Scientist: The target is a DinB family protein from Verrucomicrobiota: MIAHSVRDNLAAIEQGLDLLTDISPAHYVQRAPLCFNSTAGGHLRHVIEHYLSFLQGLQTGEVDYEARSRDPLIESDPDYAAGQLEIIKRRLAAFAEANADRPLRVRVETAPSGAVAPWSASTALRELEFLLSHTVHHYALVAVVCRLAGQAVPPDFGMAPSTLRYLKTQTAACAR

The starting design is a 72-residue minibinder: GISPEEFKEDLEKLLKKAKSASGEEAEKIFQEIFQLHEDAGENEEESSIWSYYMQEFMASNEAFISQILSSQ

Structure prediction before any mutation:
Amino acid sequence: MIAHSVRDNLAAIEQGLDLLTDISPAHYVQRAPLCFNSTAGGHLRHVIEHYLSFLQGLQTGEVDYEARSRDPLIESDPDYAAGQLEIIKRRLAAFAEANADRPLRVRVETAPSGAVAPWSASTALRELEFLLSHTVHHYALVAVVCRLAGQAVPPDFGMAPSTLRYLKTQTAACAR
Amino acid sequence: GISPEEFKEDLEKLLKKAKSASGEEAEKIFQEIFQLHEDAGENEEESSIWSYYMQEFMASNEAFISQILSSQ
Repeated sequence: MIAHSVRDNLAAIEQGLDLLTDISPAHYVQRAPLCFNSTAGGHLRHVIEHYLSFLQGLQTGEVDYEARSRDPLIESDPDYAAGQLEIIKRRLAAFAEANADRPLRVRVETAPSGAVAPWSASTALRELEFLLSHTVHHYALVAVVCRLAGQAVPPDFGMAPSTLRYLKTQTAACAR
Repeated sequence: GISPEEFKEDLEKLLKKAKSASGEEAEKIFQEIFQLHEDAGENEEESSIWSYYMQEFMASNEAFISQILSSQ
């Protein structure tokens, strides 16, 4: 159901907005050697640019995640990044369910060799499921990077509601 | 691929080992922990499990985390 997938993605975007409001600019760009020398800013840029590529590709029928803009301000400025997430939030909230089965062509970078991947068939629903999974993957690293920098992060940051219910079920079973 | 339950067990074993380790050994175990996250890929359940247990570990083991940071 595309409406469910839109709501889950919007919830993830809201978590990102809350983080960007609270994070210090110094912590946003602090490198974490133990986490492949990445920054919270770098992870947020990956998330934001994937959503922007998806929304742009909805207009053309072609989503090219490989050709994303790589805007350095998204990586370096948490207020600028928050502005981009607000734009994404508004555009995704306006997404019509009638577009759920609209066919898309999608391209991602596939190989360490640098070879450009062929186009794959997909749908808006399938891409929203990918975007949620991609976002949760990066948010997991953001939480660690932030804690290594001394930045407070909510303990449930980046977790999908269904995953939180799963983990709570596992914890309750162990507590018996 | 492995199940979410197996993923959780592997992560818990590595975190337990890291808690008992120091110096270079702890850093190597930490690298294995991050590799486990990379192995999850875009599996949202496994990524969320990794995040949940990593955040709990870091909150409960500040001395260990401080030791790792001082080695960088």

Where does it sit?

Colleague: Mainly along the target helix running through Phe130, His137, Leu141, Val144 and Leu148, flanked by loops carrying Leu34 to Phe36 and Pro155 to Ala160. All structures and binding effects here are computed, not measured in a laboratory. Each variant is compared with the baseline, the best design so far.

Scientist: Binder His37 touches target His137 and Leu141, hydrogen-bonding to His137's backbone, while binder Glu42 lies against target Phe130, Ser133 and His134. Should I prioritize H37L with E42H?

Colleague: No, predicted binding falls sharply. The binder shifts, its Leu37 only grazes the target, and its His42 finds no stable partner. Losing either foothold could be responsible.

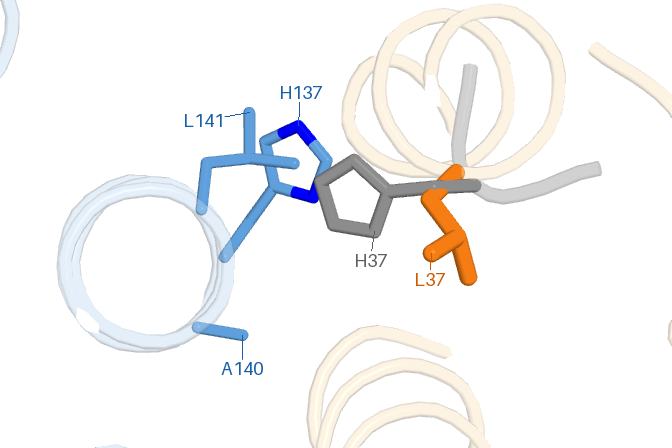
H37L beside target His137, Ala140 and Leu141, with the old side chain gray, the new one orange and target residues blue. The close-ups each come from a single predicted structure, whose polar contacts are dashed; some don't hold up in repeat predictions, and the text doesn't count them.

Scientist: Binder Tyr52 rests on target Met159 and Leu167, and binder Met58 on target Val144, Arg147 and Leu148. How do Y52A and M58A together affect the bound state?

Colleague: It is predicted to be greatly destabilised, with no reliable placement for the binder. Two alanines probably leave too much hydrophobic surface uncovered.

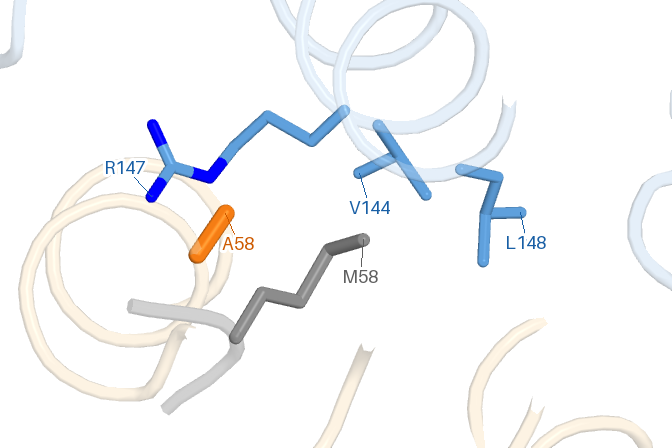
M58A with target Val144, Arg147 and Leu148.

Scientist: Binder Phe34 sits among target Leu34, Cys35, Phe36, Leu141 and Val144, and binder Glu42 is still by target Phe130. Is binding worse or better with F34W and E42Y?

Colleague: Better, by prediction, so this becomes the baseline. Trp34 keeps those neighbours except Leu34, while Tyr42 covers target Phe130, Ser133, His134 and now His137. Broader rings plausibly bury more surface, though their contributions can't be separated.

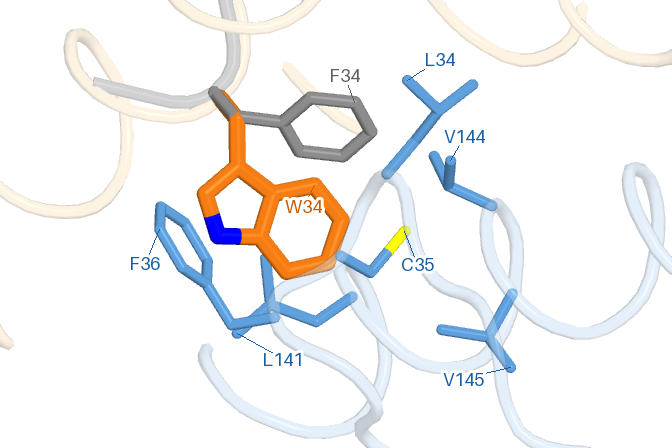
F34W among target Leu34, Cys35, Phe36, Leu141 and Val144.

Scientist: Binder Trp34 now bridges target Cys35 and Phe36 to Leu141 and Val144. Should I put W34K high on my list?

Colleague: No, expected binding drops steeply, and no convincing complex emerges. A flexible, charged lysine is probably a poor substitute for a ring in this oily pocket.

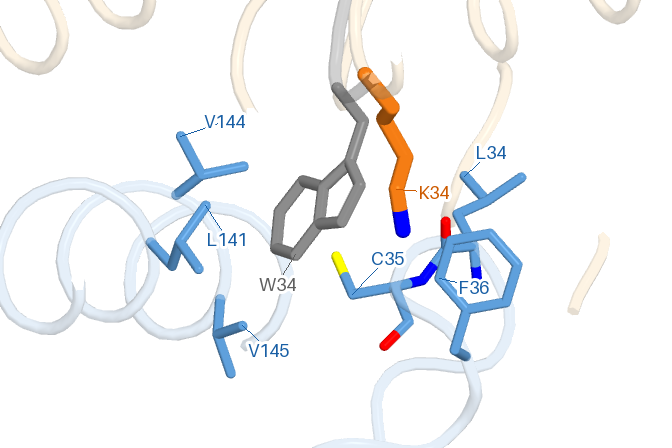
W34K, overlaid on the baseline pose, with target Cys35, Phe36, Leu141 and Val144.

Scientist: Binder His37 still leans on target His137 and Leu141. What does H37L alone do to the bound state?

Colleague: It strongly destabilises the modelled complex, leaving the binder's position uncertain. So this mutation suffices to do harm. Histidine's flat, polar ring may fit beside target His137 in a way that branched leucine cannot.

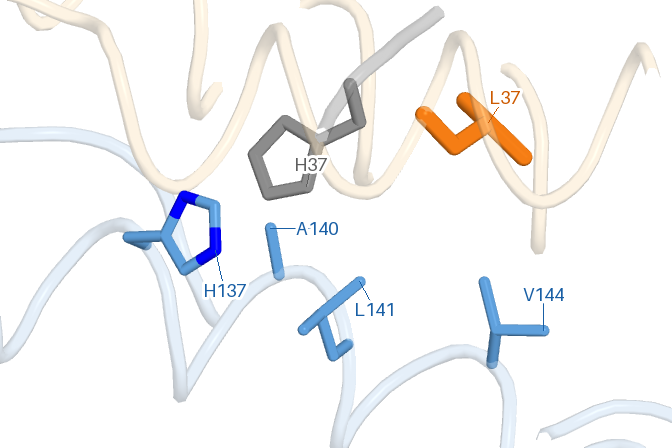
H37L, overlaid on the baseline pose, with target His137, Ala140 and Leu141.

Scientist: Binder Tyr42 covers the target's Phe130 patch, and binder Glu44 meets target Leu132, Ser133 and Ala160. Binder Ser51 touches target Ala140 and hydrogen-bonds to Phe157's backbone. Is binding worse or better with Y42F, E44W and S51D?

Colleague: Much worse in the prediction, with no dependable pose. Aspartate may bury a charge in tight quarters, but the bulky tryptophan or tyrosine's lost hydroxyl could also matter.

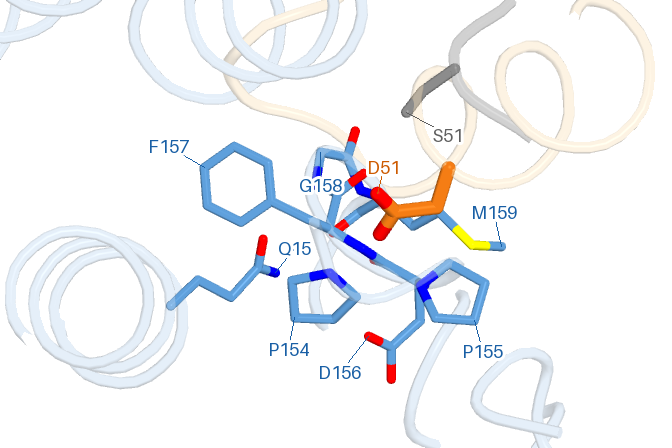
S51D, overlaid on the baseline pose, near target Phe157, Gly158 and Met159.

Scientist: Binder Glu27 touches target Leu34. Binder Ser48 meets target Met159 and hydrogen-bonds to Ala160's backbone, and binder Met58 spans target Val144, Arg147 and Leu148. Should I prioritize E27D, S48R and M58L together?

Colleague: No, computed binding falls a long way. Asp27 keeps its contact, but Arg48 loses the hydrogen bond and merely brushes target Thr163, while Leu58 retains only Arg147. Arginine may be too large there, and leucine may lack methionine's reach.

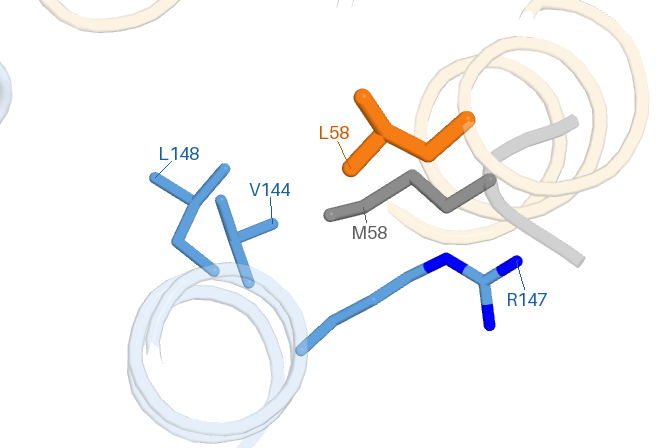
M58L with target Val144, Arg147 and Leu148.

Scientist: Binder Leu69 only skims target Leu148. How would you characterise the bound state with L69F?

Colleague: Essentially unaltered in the prediction, so the baseline stays. Phe69 does settle against Leu148, but binder Ser51 loses its contacts with target Ala140 and Phe157. Gains and losses may cancel.

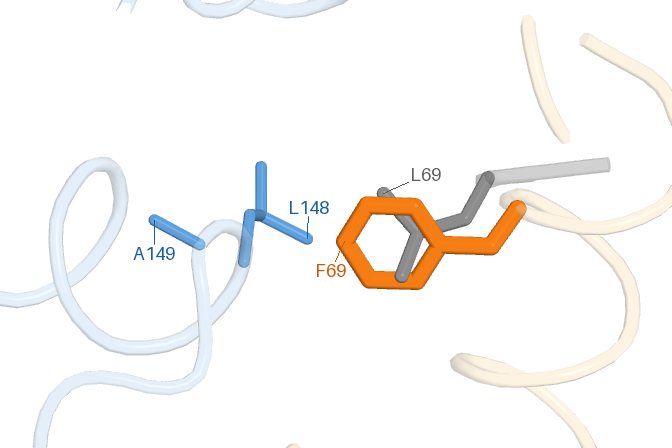
L69F beside target Leu148 and Ala149.

Scientist: Binder Trp50 covers target Ala140, Leu141 and Val144. Binder Ser51 lies between target Ala140 and Phe157, and binder Ile68 touches target Leu34 and Leu148. Is binding worse or better with W50F, S51A and I68L?

Colleague: Predicted to be far better, and all three carry forward. Phe50 keeps the same partners, Ala51 trades the hydrogen bond for contact with target Gly158 alongside Ala140, and Leu68 keeps only Leu34. Binder Trp34 also reaches target Val145. Slimmer side chains may let the helices seat more closely, but no single mutation can claim the gain.

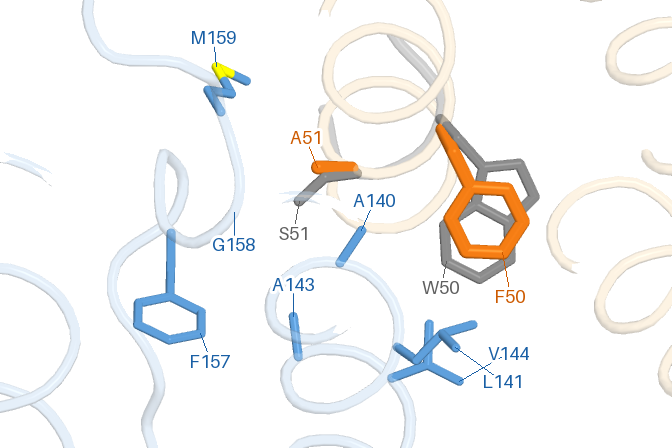
S51A and W50F with target Ala140, Leu141, Val144 and Gly158.

Scientist: Binder Trp34 fills its pocket, and binder Tyr42 lies along target Phe130 to His137. Binder Ser48 touches target Met159 and hydrogen-bonds to Ala160 and Thr163. Is W34F with Y42E and S48D worth prioritizing?

Colleague: No, modelled binding weakens greatly. Phe34 regains target Leu34 but loses Val145, Glu42 keeps tyrosine's neighbours, and Asp48 keeps the hydrogen bonds but leaves Met159. Undoing the earlier aromatic pair probably costs buried surface, and the added charge may contribute.

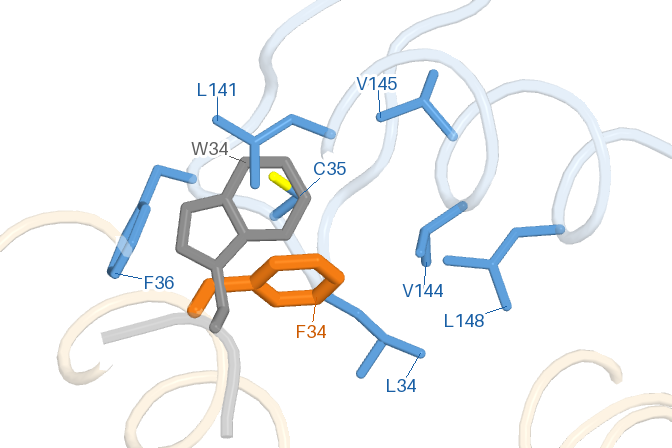
W34F among target Leu34, Phe36, Leu141, Val144 and Val145.

Scientist: Binder Gln31 rests against target Phe36. What is the impact of Q31K on the bound state?

Colleague: It is predicted to be stabilised, giving a new baseline. Lys31 touches both target Leu34 and Phe36, and binder Trp34 now reaches target His43. Lysine's long stem probably lies over those hydrophobic residues while its charge stays in water.

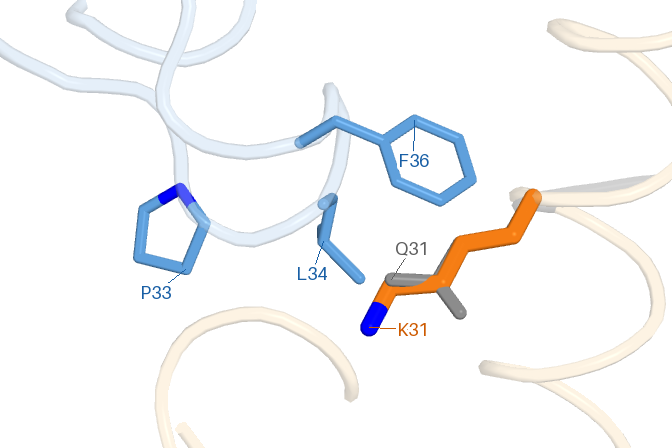
Q31K beside target Pro33, Leu34 and Phe36.

Scientist: Binder Lys31 lies across that loop, binder Ser47 touches target Val136, and binder Met54 touches target Val144. Is binding worse or better with K31L, S47V and M54L?

Colleague: Far worse, as computed. Val47 adds target His137 and Leu54 keeps Val144, but Leu31 hardly reaches the loop, and binder Trp34 loses target His43 and Val145. Leucine may be too short at position 31, or valine may crowd the interface.

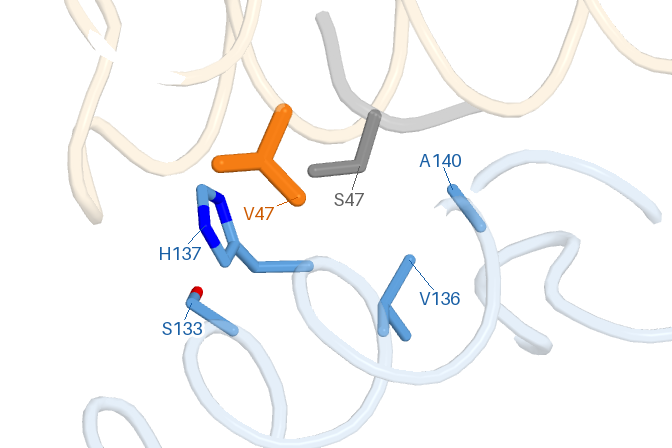
S47V with target Ser133, Val136, His137 and Ala140.

Scientist: Binder Tyr52 contacts target Met159, and binder Gln55 contacts target Arg147 and Pro155. Should I favor Y52F with Q55M?

Colleague: No, predicted binding falls. Phe52 stays on Met159, while Met55 keeps Arg147 and swaps Pro155 for Ala143. Binder Glu62 even gains a salt bridge to target Arg147, so the contacts don't readily explain the decline.

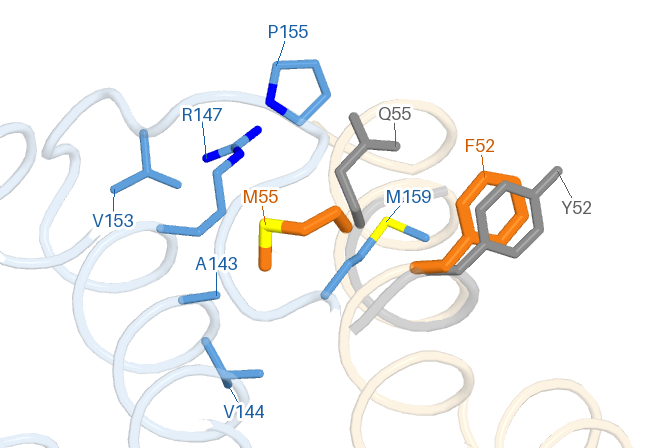
Q55M and Y52F with target Ala143, Arg147, Pro155 and Met159.

Scientist: Binder Glu27 touches target Leu34, and binder His37 sits against target His137 and Leu141. How does the bound state respond to E27S with H37R?

Colleague: It is heavily destabilised in the model. Ser27 scarcely reaches Leu34. Arg37 keeps both partners and hydrogen-bonds to His137, yet binder Trp34 loses target His43 and binder Ser48 loses target Met159. Given the leucine result, position 37 may need histidine's shape, although the shortened residue 27 could share the blame.

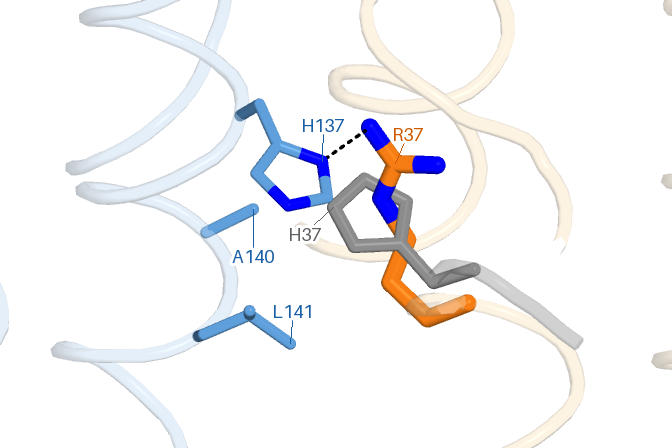
H37R with target His137, Ala140 and Leu141.

Scientist: Binder Gln35 grazes target Phe36, binder Ser48 hydrogen-bonds to target Ala160 and Thr163, and binder Met58 covers target Val144, Arg147 and Leu148. Is binding worse or better with Q35N, S48L and M58S?

Colleague: Expected to be much worse, and no trustworthy pose remains. Leucine cannot make serine's side-chain hydrogen bonds, and serine cannot supply methionine's hydrophobic cover. Either loss seems a likelier cause than the peripheral Q35N.

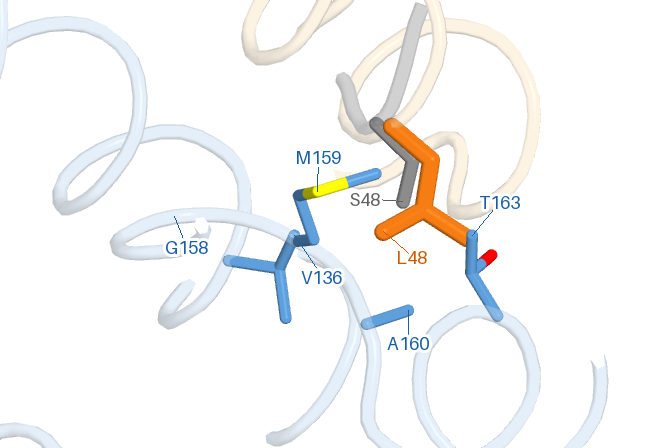
S48L, overlaid on the baseline pose, with target Met159, Ala160 and Thr163.

Scientist: Binder Gly41 makes a backbone hydrogen bond to target His137, and binder Ile65 lightly brushes target Leu148. Should I prioritize G41T with I65Q?

Colleague: No, predicted binding drops substantially. Neither new residue holds a consistent target contact. Glycine may allow a loop shape that threonine resists, though making position 65 polar could also disturb the binder's packing.

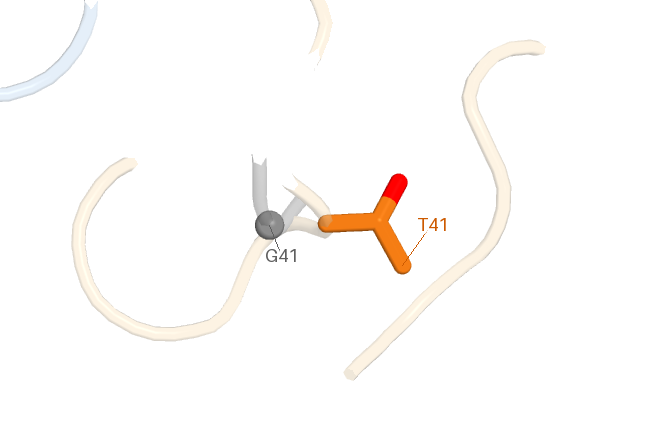
G41T, with no target residue close enough to be drawn.

Scientist: Which design comes out best overall?

Colleague: The one carrying Q31K, F34W, E42Y, W50F, S51A and I68L, predicted to bind far better than the start, with a confidently modelled interface: GISPEEFKEDLEKLLKKAKSASGEEAEKIFKEIWQLHEDAGYNEEESSIFAYYMQEFMASNEAFISQLLSSQ

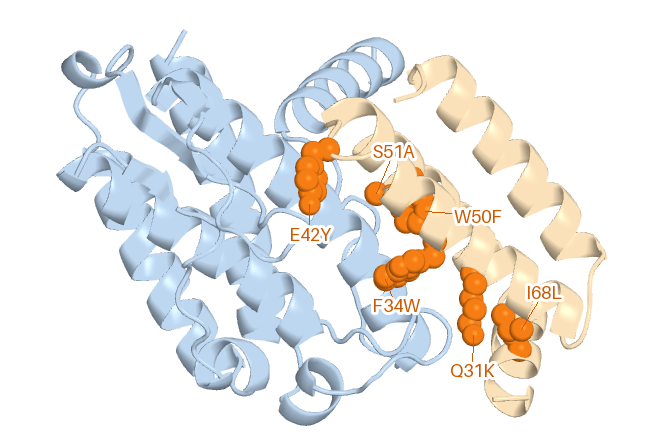
The final complex, with the target pale blue, the binder pale orange and side chains that differ from the start as orange spheres.

Scientist: So what does this target want from a binder?

Colleague: The predictions favor an aromatic core, with binder Trp34 between target Phe36 and the Leu141 to Val145 stretch, Phe50 over target Ala140 and Val144, and Tyr42 along target Phe130 to His137. They favor binder His37 and Gly41 beside target His137. Toward the target's Gly158 to Thr163 segment, small binder residues fare best: Ala51 and a hydrogen-bonding Ser48. Long, flexible ones suit the flanks, with Lys31 over target Leu34 and Phe36, and Met58 across target Val144, Arg147 and Leu148.

The clearest things to avoid are lysine at binder position 34 and leucine at 37, each predicted to be damaging alone. Bulk or charge at 48, charge at 51, shorter residues at 58 and replacing Gly41 also look unfavorable, though that evidence comes only from combined mutations.